The target is acetolactate synthase from Donghicola, possibly a single domain of it.

Target sequence: MSVVRISVFVALFGAATTAAGQEGAPTVPSGLDLSLQEVILENLPDGKVQARYRYLAPDLADAGYDRVAGDFPALCDQYALPELTGQGHDVAHIILSMSDRPVVFGDSDPEAVQFFEAFSVTDATCVWEAF

Starting nanobody, numbered sequentially along the chain: QVQLQESGGGLVQAGGSLRLSCAASGSIISSNTMGWYRQAPGKEREFVAAINFGGNTKYADSVKGRFTISRDNAKNTVYLQMNSLKPEDTAVYYCAVRNLEWGRNYYWGQGTQVTVSS

Here is the predicted structure of the unmutated complex.
């Protein structure tokens, strides 16, 4: 019995999920294409949370840090902090990263271009951490 | 691993100037925030200045207007221009790089002595 002829509908279903199903990428001041690779949550001794939002940006090497510098506070205030707060977390720190290629957390890749910024959460706002 | 090499310390009279340098080499963590701490005898290590990759800076109140931090990203080198030096600026000055992959882990230089005589 060949249900395979009917399964043509199953195979074709993916094509209909076109670009619309891919909406969820953050909009940032630079206009650079970003996608979220992963979020890592760490519980702190005082019951607060440190979160790491690790983004992929295939064009990061060509864009350079100066173009994307303003994206970090925008990502923190408009995407990461609201999401974490909506999940019920008491957030102390948010670490954001961009990489032009996937890098396993904790590894280094000498060919990858990566930028990192850290923020403290004060009064429901992201504040840049110098040190 | 990251290696930090400091230079430019020494003895100077009050009112004088020194410029510290710190060259970073090896496997640089792309956090890109570099800075300086100092420690005087019998005191805790204290923050002096920091600069990120984009040139944003922060200074301790005690050094604002007298010290200027800058960096050369092509050389992975940070500089601290210290003007109008006072005897209370006497300390060992440490270069620091923060590893943001692991939060606030620091890589430290060996330190360079700055002595300001009256």
């Amino acid at each position: 019995m060949s249900v395979v002829r009917i399964s043509v509908f199953v195979a074709l279903f993916g094509a209909a999920t076109t670009a619309a199903g891919q909406e969820g990428a953050p909009t940032v001041p630079s206009g650079l294409d970003l996608s979220l690779q992963e979020v890592i949550l760490e519980n702190l001794p005082d019951g607060k949370v440190q979160a790491r939002y690790r983004y992929l940006a295939p064009d990061l090497a060509d864009a350079g840090y100066d173009r994307v510098a303003g994206d970090f506070p925008a990502l923190c205030d408009q995407y990461a902090l609201p999401e974490l707060t909506g999940q019920g977390h008491d957030v102390a720190h948010i670490i954001l990263s961009m990489s032009d290629r996937p890098v396993v957390f904790g590894d280094s890749d000498p060919e990858a271009v990566q930028f990192f910024e850290a923020f403290s959460v004060t009064d429901a706002t992201c504040v840049w951490e110098a040190f | 691993q990251v290696q930090l090499q400091e230079s430019g310390g020494g003895l100077v009279q009050a009112g004088g100037s020194l410029r510290l340098s710190c060259a970073a080499s090896g496997s640089i963590i792309s956090s890109n925030t570099m800075g300086w701490y100092r420690q005087a005898p019998g005191k805790e290590r204290e923050f002096v200045a920091a600069i990120n990759f984009g040139g944003n800076t922060k200074y301790a109140d005690s050094v604002k207007g007298r010290f200027t931090i800058s960096r050369d990203n092509a050389k992975n080198t940070v500089y601290l221009q210290m003007n109008s030096l006072k005897p209370e600026d006497t300390a060992v000055y440490y270069c620091a790089v923060r590893n943001l992959e692991w939060g606030r882990n620091y890589y430290w230089g060996q330190g360079t002595q700055v002595t300001v005589s009256s």

Every structure and every effect on binding described here comes from computation, not experiment.

## Candidate 1: A50M

With A50M in place, predicted binding is weaker than for the starting design, which remains the incumbent. The binder's Ala50, in CDR2, rests against target Ala130 and Phe131. Methionine is also nonpolar but much longer, so it may not fit. The variant cannot be placed reliably on the target, which leaves crowding as an inference.

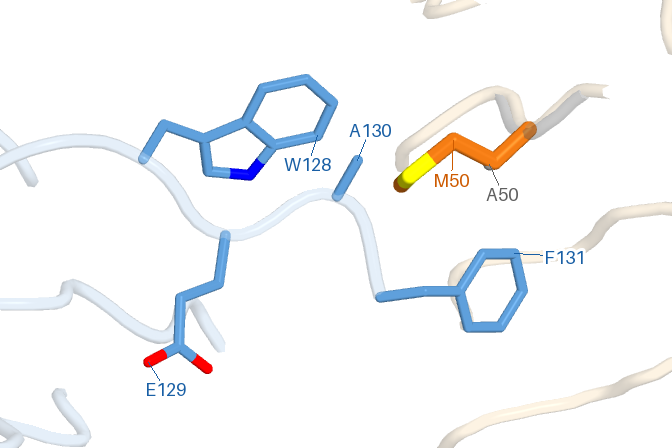
A50M laid onto the earlier pose near target Ala130 and Phe131, with the old side chain gray, the new one orange and target residues blue. In every panel, a dashed line is a polar contact in that particular model; the text counts only contacts that most of the models share.

## Candidate 2: N32H

When N32H is applied, modelled binding stays about the same. Neither asparagine nor histidine at this CDR1 position keeps a lasting contact with the target, which probably explains the indifference. The binder retains Asn32.

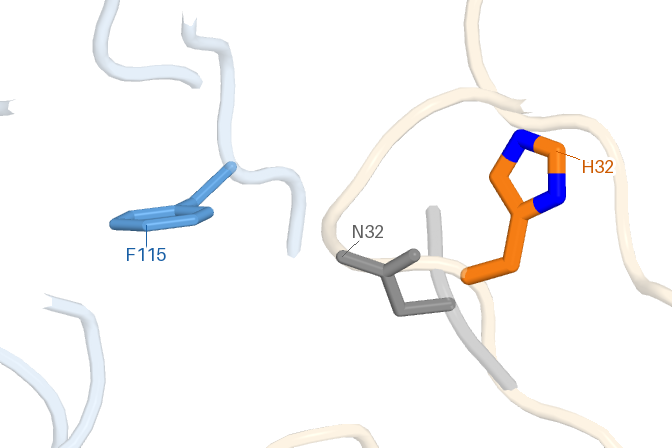
N32H, shown with target Phe115.

## Candidate 3: K58M, A96E and L100F

From what the model says, combining K58M, A96E and L100F likely diminishes binding. In the incumbent, Lys58 lies against target Ala130, and Ala96 grazes target Phe131. The binder's Leu100 sits on the target strand running from Phe116 to Ala118, while its backbone hydrogen-bonds to target Arg52.

No dependable pose emerges for the variant. A charge beside an aromatic ring could be costly, as could extra bulk against the strand, but the effects cannot be separated. All three mutations are dropped.

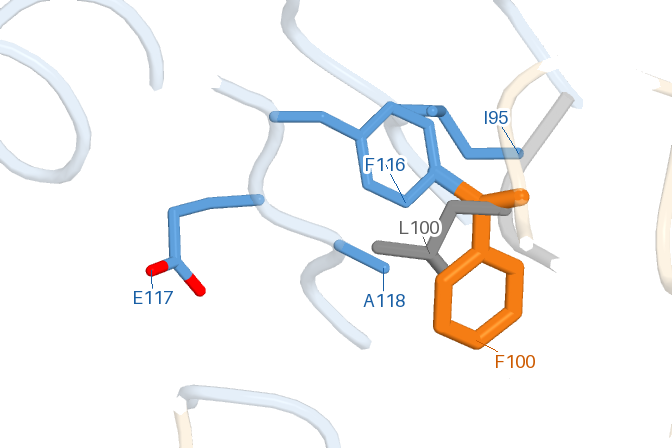
L100F beside target Ile95, Phe116, Glu117 and Ala118.

## Candidate 4: G35D, N52Q and R104L

With G35D, N52Q and R104L in place, binding is predicted to be weaker, so the incumbent stands. Its Gly35 lies at the edge of target Phe131, and its Asn52 hydrogen-bonds to target Glu117 while touching Trp128. Its Arg104 hydrogen-bonds to target His93 and forms a salt bridge with Glu129. Three sites change at once and the resulting pose is uncertain, so no single mutation can be blamed.

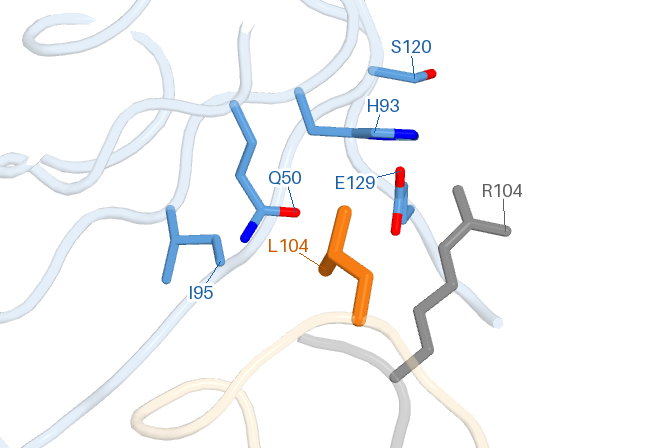
R104L among target Gln50, His93, Ile95 and Glu129.

## Candidate 5: N52S

When N52S is applied, the predicted hold on the target is essentially unchanged. Serine in this CDR2 position still meets target Trp128 but gives up the hydrogen bond to Glu117. Elsewhere, binder Ser31 gains contact with target Phe116, and binder Trp102 leaves target Phe105. The hydrogen bond seems dispensable, at least when the replacement is small and polar. Asn52 stays in the binder.

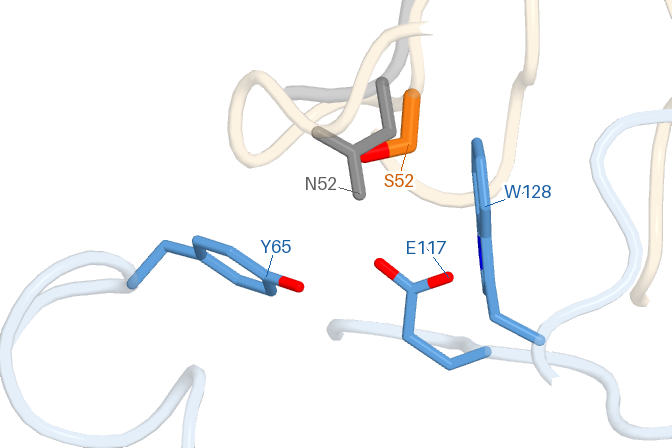
N52S near target Tyr65, Glu117 and Trp128.

## Candidate 6: N56L

The model suggests that N56L enhances binding, and this candidate becomes the incumbent. Both the old and new CDR2 side chains lie against target Trp128. Leucine is close to asparagine in size but offers hydrocarbon in place of an amide, which plausibly suits the broad indole ring better. A contact can improve without changing partners.

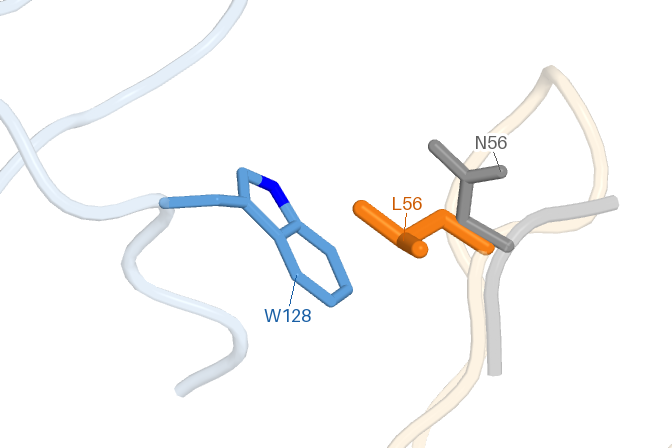
N56L beside target Trp128.

## Candidate 7: W102N

With W102N in place, computed binding is about the same as for the incumbent. There, Trp102 in CDR3 leans on the target loop at Gly106 and Asp107, whereas asparagine only brushes target Arg52, Phe105 and Gly106. Losing so large a ring at no evident cost suggests that its packing contributes little. The mutation is not adopted in this round.

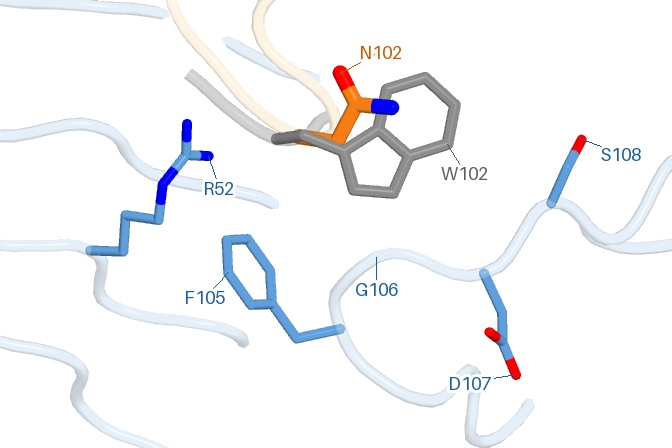
W102N with target Arg52 and the loop from Phe105 to Ser108.

## Candidate 8: R104I

When R104I is applied, binding is expected to strengthen. The incumbent's Arg104, in CDR3, stretches across target Gln50, His93 and Ile95 and pairs with Glu129. Isoleucine keeps only the Ile95 contact, and binder Ile29 also loses touch with target Phe116.

Fewer contacts need not mean a poorer interface. A salt bridge must repay the cost of stripping water from its charges and ordering a flexible side chain, so a compact nonpolar contact may be the better bargain here. R104I is carried forward.

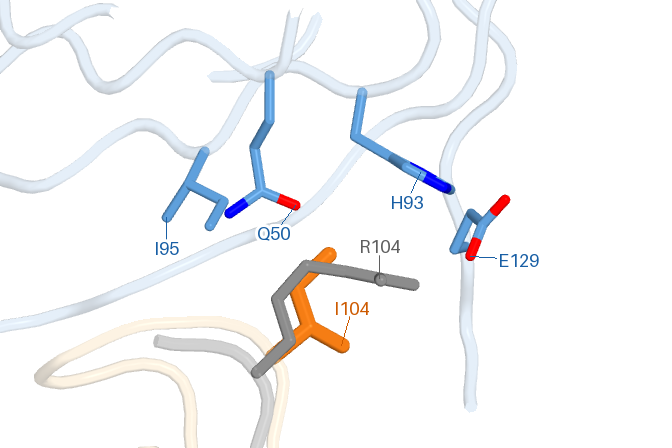
R104I among target Gln50, His93, Ile95 and Glu129.

## Candidate 9: M34I

According to the model, M34I likely diminishes binding, and it is set aside. Either residue at this CDR1 position only skims target Phe131, and binder Ser31 even gains contact with target Phe116. The contacts do not explain the loss.

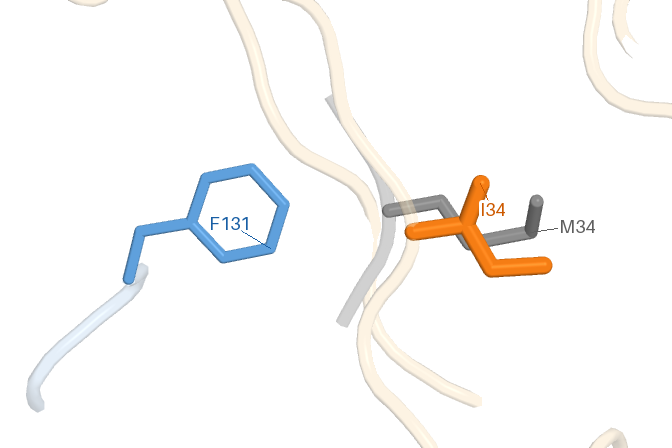
M34I, shown with target Phe131.

## Candidate 10: W102N

With W102N in place, now alongside Ile104, predicted binding is stronger than for the incumbent. The binder's tryptophan lies along target Phe105, Gly106 and Asp107. Asparagine stays against Gly106 and hydrogen-bonds to the target backbone at Gly106 and Asp107, although binder Glu101 loses its backbone bond to target Arg52.

A small amide is a natural partner for exposed peptide groups in a loop. These bonds are absent in candidate 7, so the value of the mutation appears to depend on the rest of CDR3. W102N joins the incumbent.

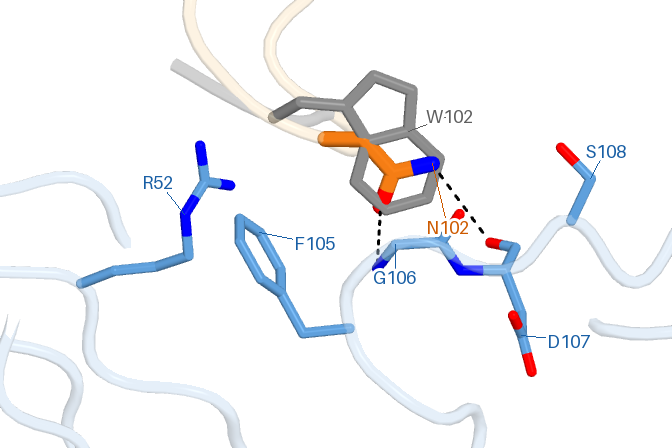
W102N near target Arg52, Phe105, Gly106 and Asp107.

## Candidate 11: G103K

When G103K is applied, modelled binding weakens. The backbone of the binder's Gly103 hydrogen-bonds to target Arg52. Lysine makes only glancing contact there, and binder Asn102 takes up a backbone bond to that arginine instead. The lysine may bring like charges too close, or CDR3 may need glycine's flexibility. Gly103 is kept.

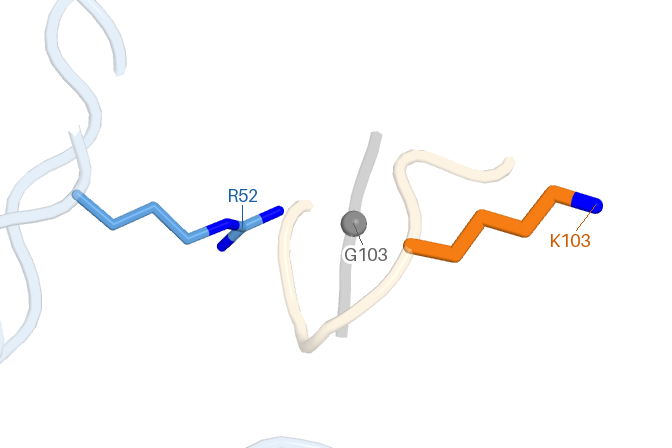
G103K beside target Arg52.

## Candidate 12: S30T, G35Y and T57V

From what the model says, S30T, G35Y and T57V together likely diminish binding sharply, and none is kept. The incumbent's Ser30 hydrogen-bonds to the backbone of target Gln114, while its Gly35 and Thr57 lightly touch target Phe131 and Trp128, respectively. The variant has no trustworthy placement. Glycine to tyrosine is by far the largest change in size, making a clash plausible, but that mutation is not tested alone.

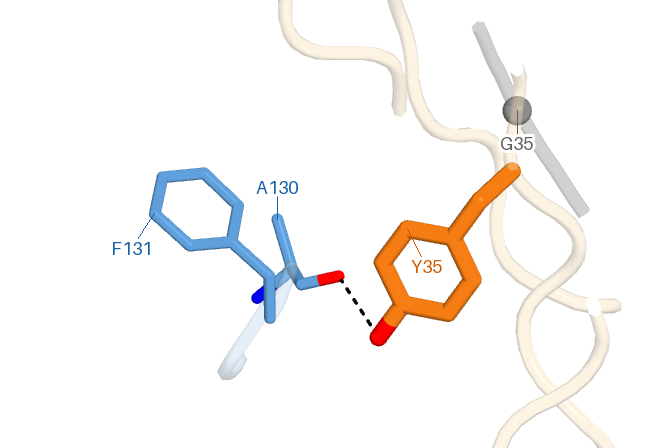
G35Y near target Ala130 and Phe131.

## Candidate 13: S30I, F53I and I104P

With S30I, F53I and I104P in place, predicted binding is far weaker, and the incumbent holds. Binder Ile30 lacks the hydroxyl that serine can offer the backbone of target Gln114, and that bond disappears. Binder Ile53 keeps target Tyr65 and adds Phe115, but Pro104 no longer holds target Ile95.

Although binder Asn102 gains target Phe105, the binder's Phe47 and Ala96 come away from target Phe131, and its Asn52 loses the bond to target Glu117. This looks like a broad disturbance, which cannot be assigned to one mutation.

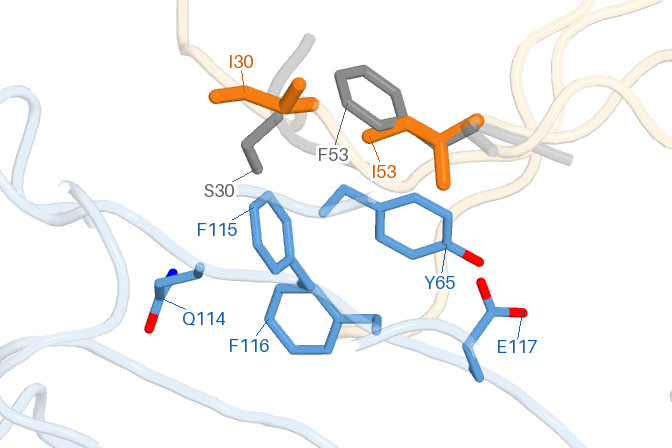
F53I and S30I with target Tyr65 and Gln114 through Glu117.

## Candidate 14: S31R, R98I and Y106F

When S31R, R98I and Y106F are applied, binding is expected to strengthen, and all three enter the incumbent. In CDR1, Arg31 keeps serine's contact with target Phe115 but not its bond to the Phe116 backbone. In CDR3, Ile98 gives up arginine's salt bridge and hydrogen bond with target Glu129 and only grazes Ala130 and Phe131. Binder Phe106 meets target Phe131, as tyrosine does.

Nearby, binder Thr33 and Lys58 settle against target Trp128. Binder Thr33, Tyr37 and Phe47 stop packing against target Phe131, though Tyr37 now hydrogen-bonds to its backbone. As in candidate 8, a less polar CDR3 surface may help, but the credit belongs to the whole set.

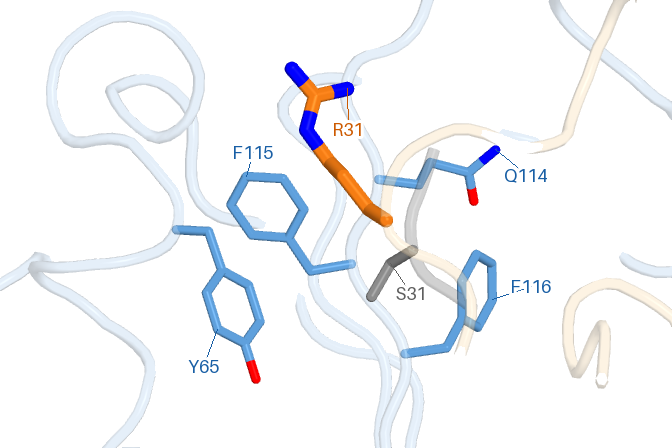
S31R near target Tyr65, Gln114, Phe115 and Phe116.

## Candidate 15: N52M

The model indicates that N52M greatly diminishes binding, so it is rejected. Methionine still touches target Glu117 and Trp128 but loses the hydrogen bond. Binder Arg31, Thr33 and Phe53 also part from target Phe115, Trp128 and Tyr65, respectively, while framework contacts form at target Ala130 and Phe131.

Serine loses the same bond harmlessly in an earlier background. The likelier trouble is therefore a longer, nonpolar side chain that sits against a carboxylate and displaces its neighbors.

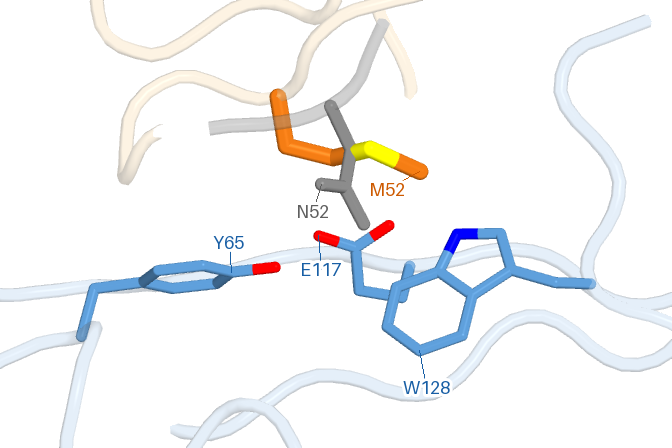
N52M among target Tyr65, Glu117 and Trp128.

## Candidate 16: G54Y

With G54Y in place, computed binding is much weaker than for the incumbent. Gly54 in CDR2 scarcely reaches target Tyr65, whereas tyrosine presses against Tyr65 and Phe115 and bonds to the target backbone at Gln114. Further contacts appear at target Ala112 and Ala130, but binder Arg31, Thr33 and Asn52 lose their packing against target Phe115, Trp128 and Glu117. The new ring may win its contacts by pushing the binder out of a better fit. Gly54 remains.

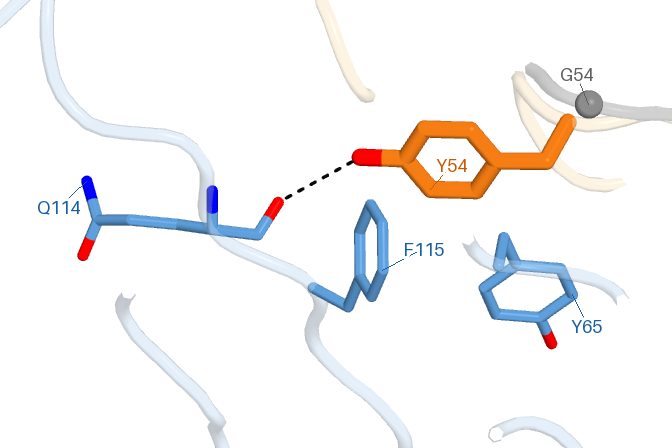
G54Y with the old binder laid onto the new pose, near target Tyr65, Gln114 and Phe115.

## Candidate 17: L56I

When L56I is applied, binding is predicted to weaken. Isoleucine retains the contact with target Trp128 and adds Glu129, but binder Thr33 shifts from target Trp128 to Ala130 and Phe131. Binder Tyr37 loses its hydrogen bond, and binder Asn52 its packing against target Glu117. Since leucine and isoleucine are isomers, shape probably matters here as well as hydrophobicity. Leu56 stays.

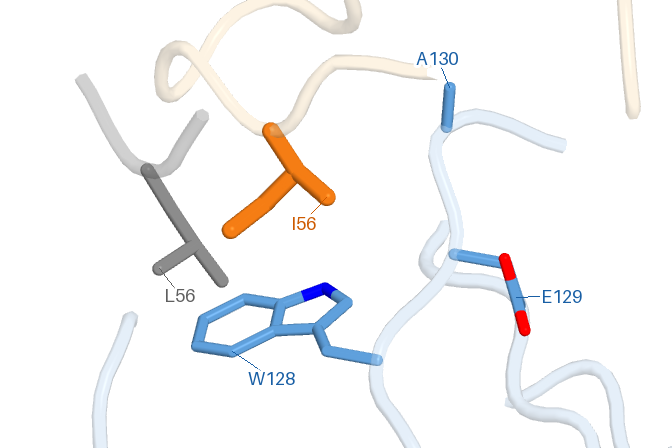
L56I beside target Trp128, Glu129 and Ala130.

## Candidate 18: F53P

By the model's account, F53P likely diminishes binding, and the incumbent is retained. Proline still contacts target Tyr65, but binder Arg31 loses target Phe115. Proline offers no aromatic surface and restricts the CDR2 backbone, and either property could account for the loss.

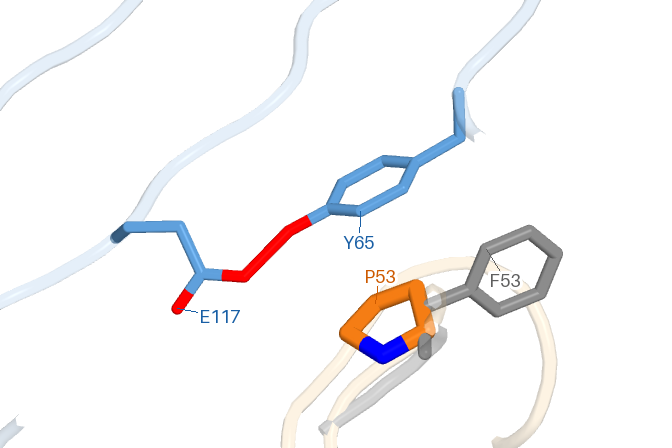
F53P near target Tyr65 and Glu117.

## The resulting design

The best design is candidate 14, which carries S31R, N56L, R98I, W102N, R104I and Y106F. It is predicted to bind far better than the starting nanobody, and its interface is modelled with confidence.

Final sequence: QVQLQESGGGLVQAGGSLRLSCAASGSIISRNTMGWYRQAPGKEREFVAAINFGGLTKYADSVKGRFTISRDNAKNTVYLQMNSLKPEDTAVYYCAVINLENGINFYWGQGTQVTVSS

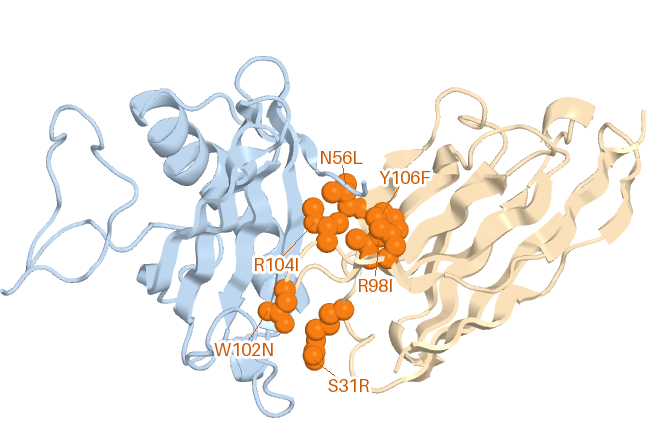
The final complex, with the target pale blue, the binder pale orange and side chains that differ from the start as orange spheres.

## What this target wants from a binder

The predictions favor well-fitted nonpolar side chains against the target's hydrophobic residues. Binder Leu56 covers target Trp128, Phe53 meets target Tyr65, and Leu100 lies along the target strand from Phe116 to Ala118. Binder Ile104 reaches target Ile95 and joins Leu100 and Phe106 around target Phe131. Salt bridges from binder positions 98 and 104 to target Glu129 appear unnecessary, though binder Lys58 forms one in the final model. Arg31, Ile98 and Phe106 are supported only as a group.

Where the target presents polar groups, the predictions favor small partners: binder Asn52 beside target Glu117, with serine tolerated, and the backbone of binder Gly103 at target Arg52. Binder Asn102 suits the backbone of target Gly106 once Ile104 is present.

They disfavor added bulk at binder positions 50, 52, 54 and 103, isoleucine at 34 or 56, and proline at 53. Both combinations that replace binder Gly35 also fare poorly. Above all, the predictions favor preserving the fit of neighboring residues over simply adding contacts.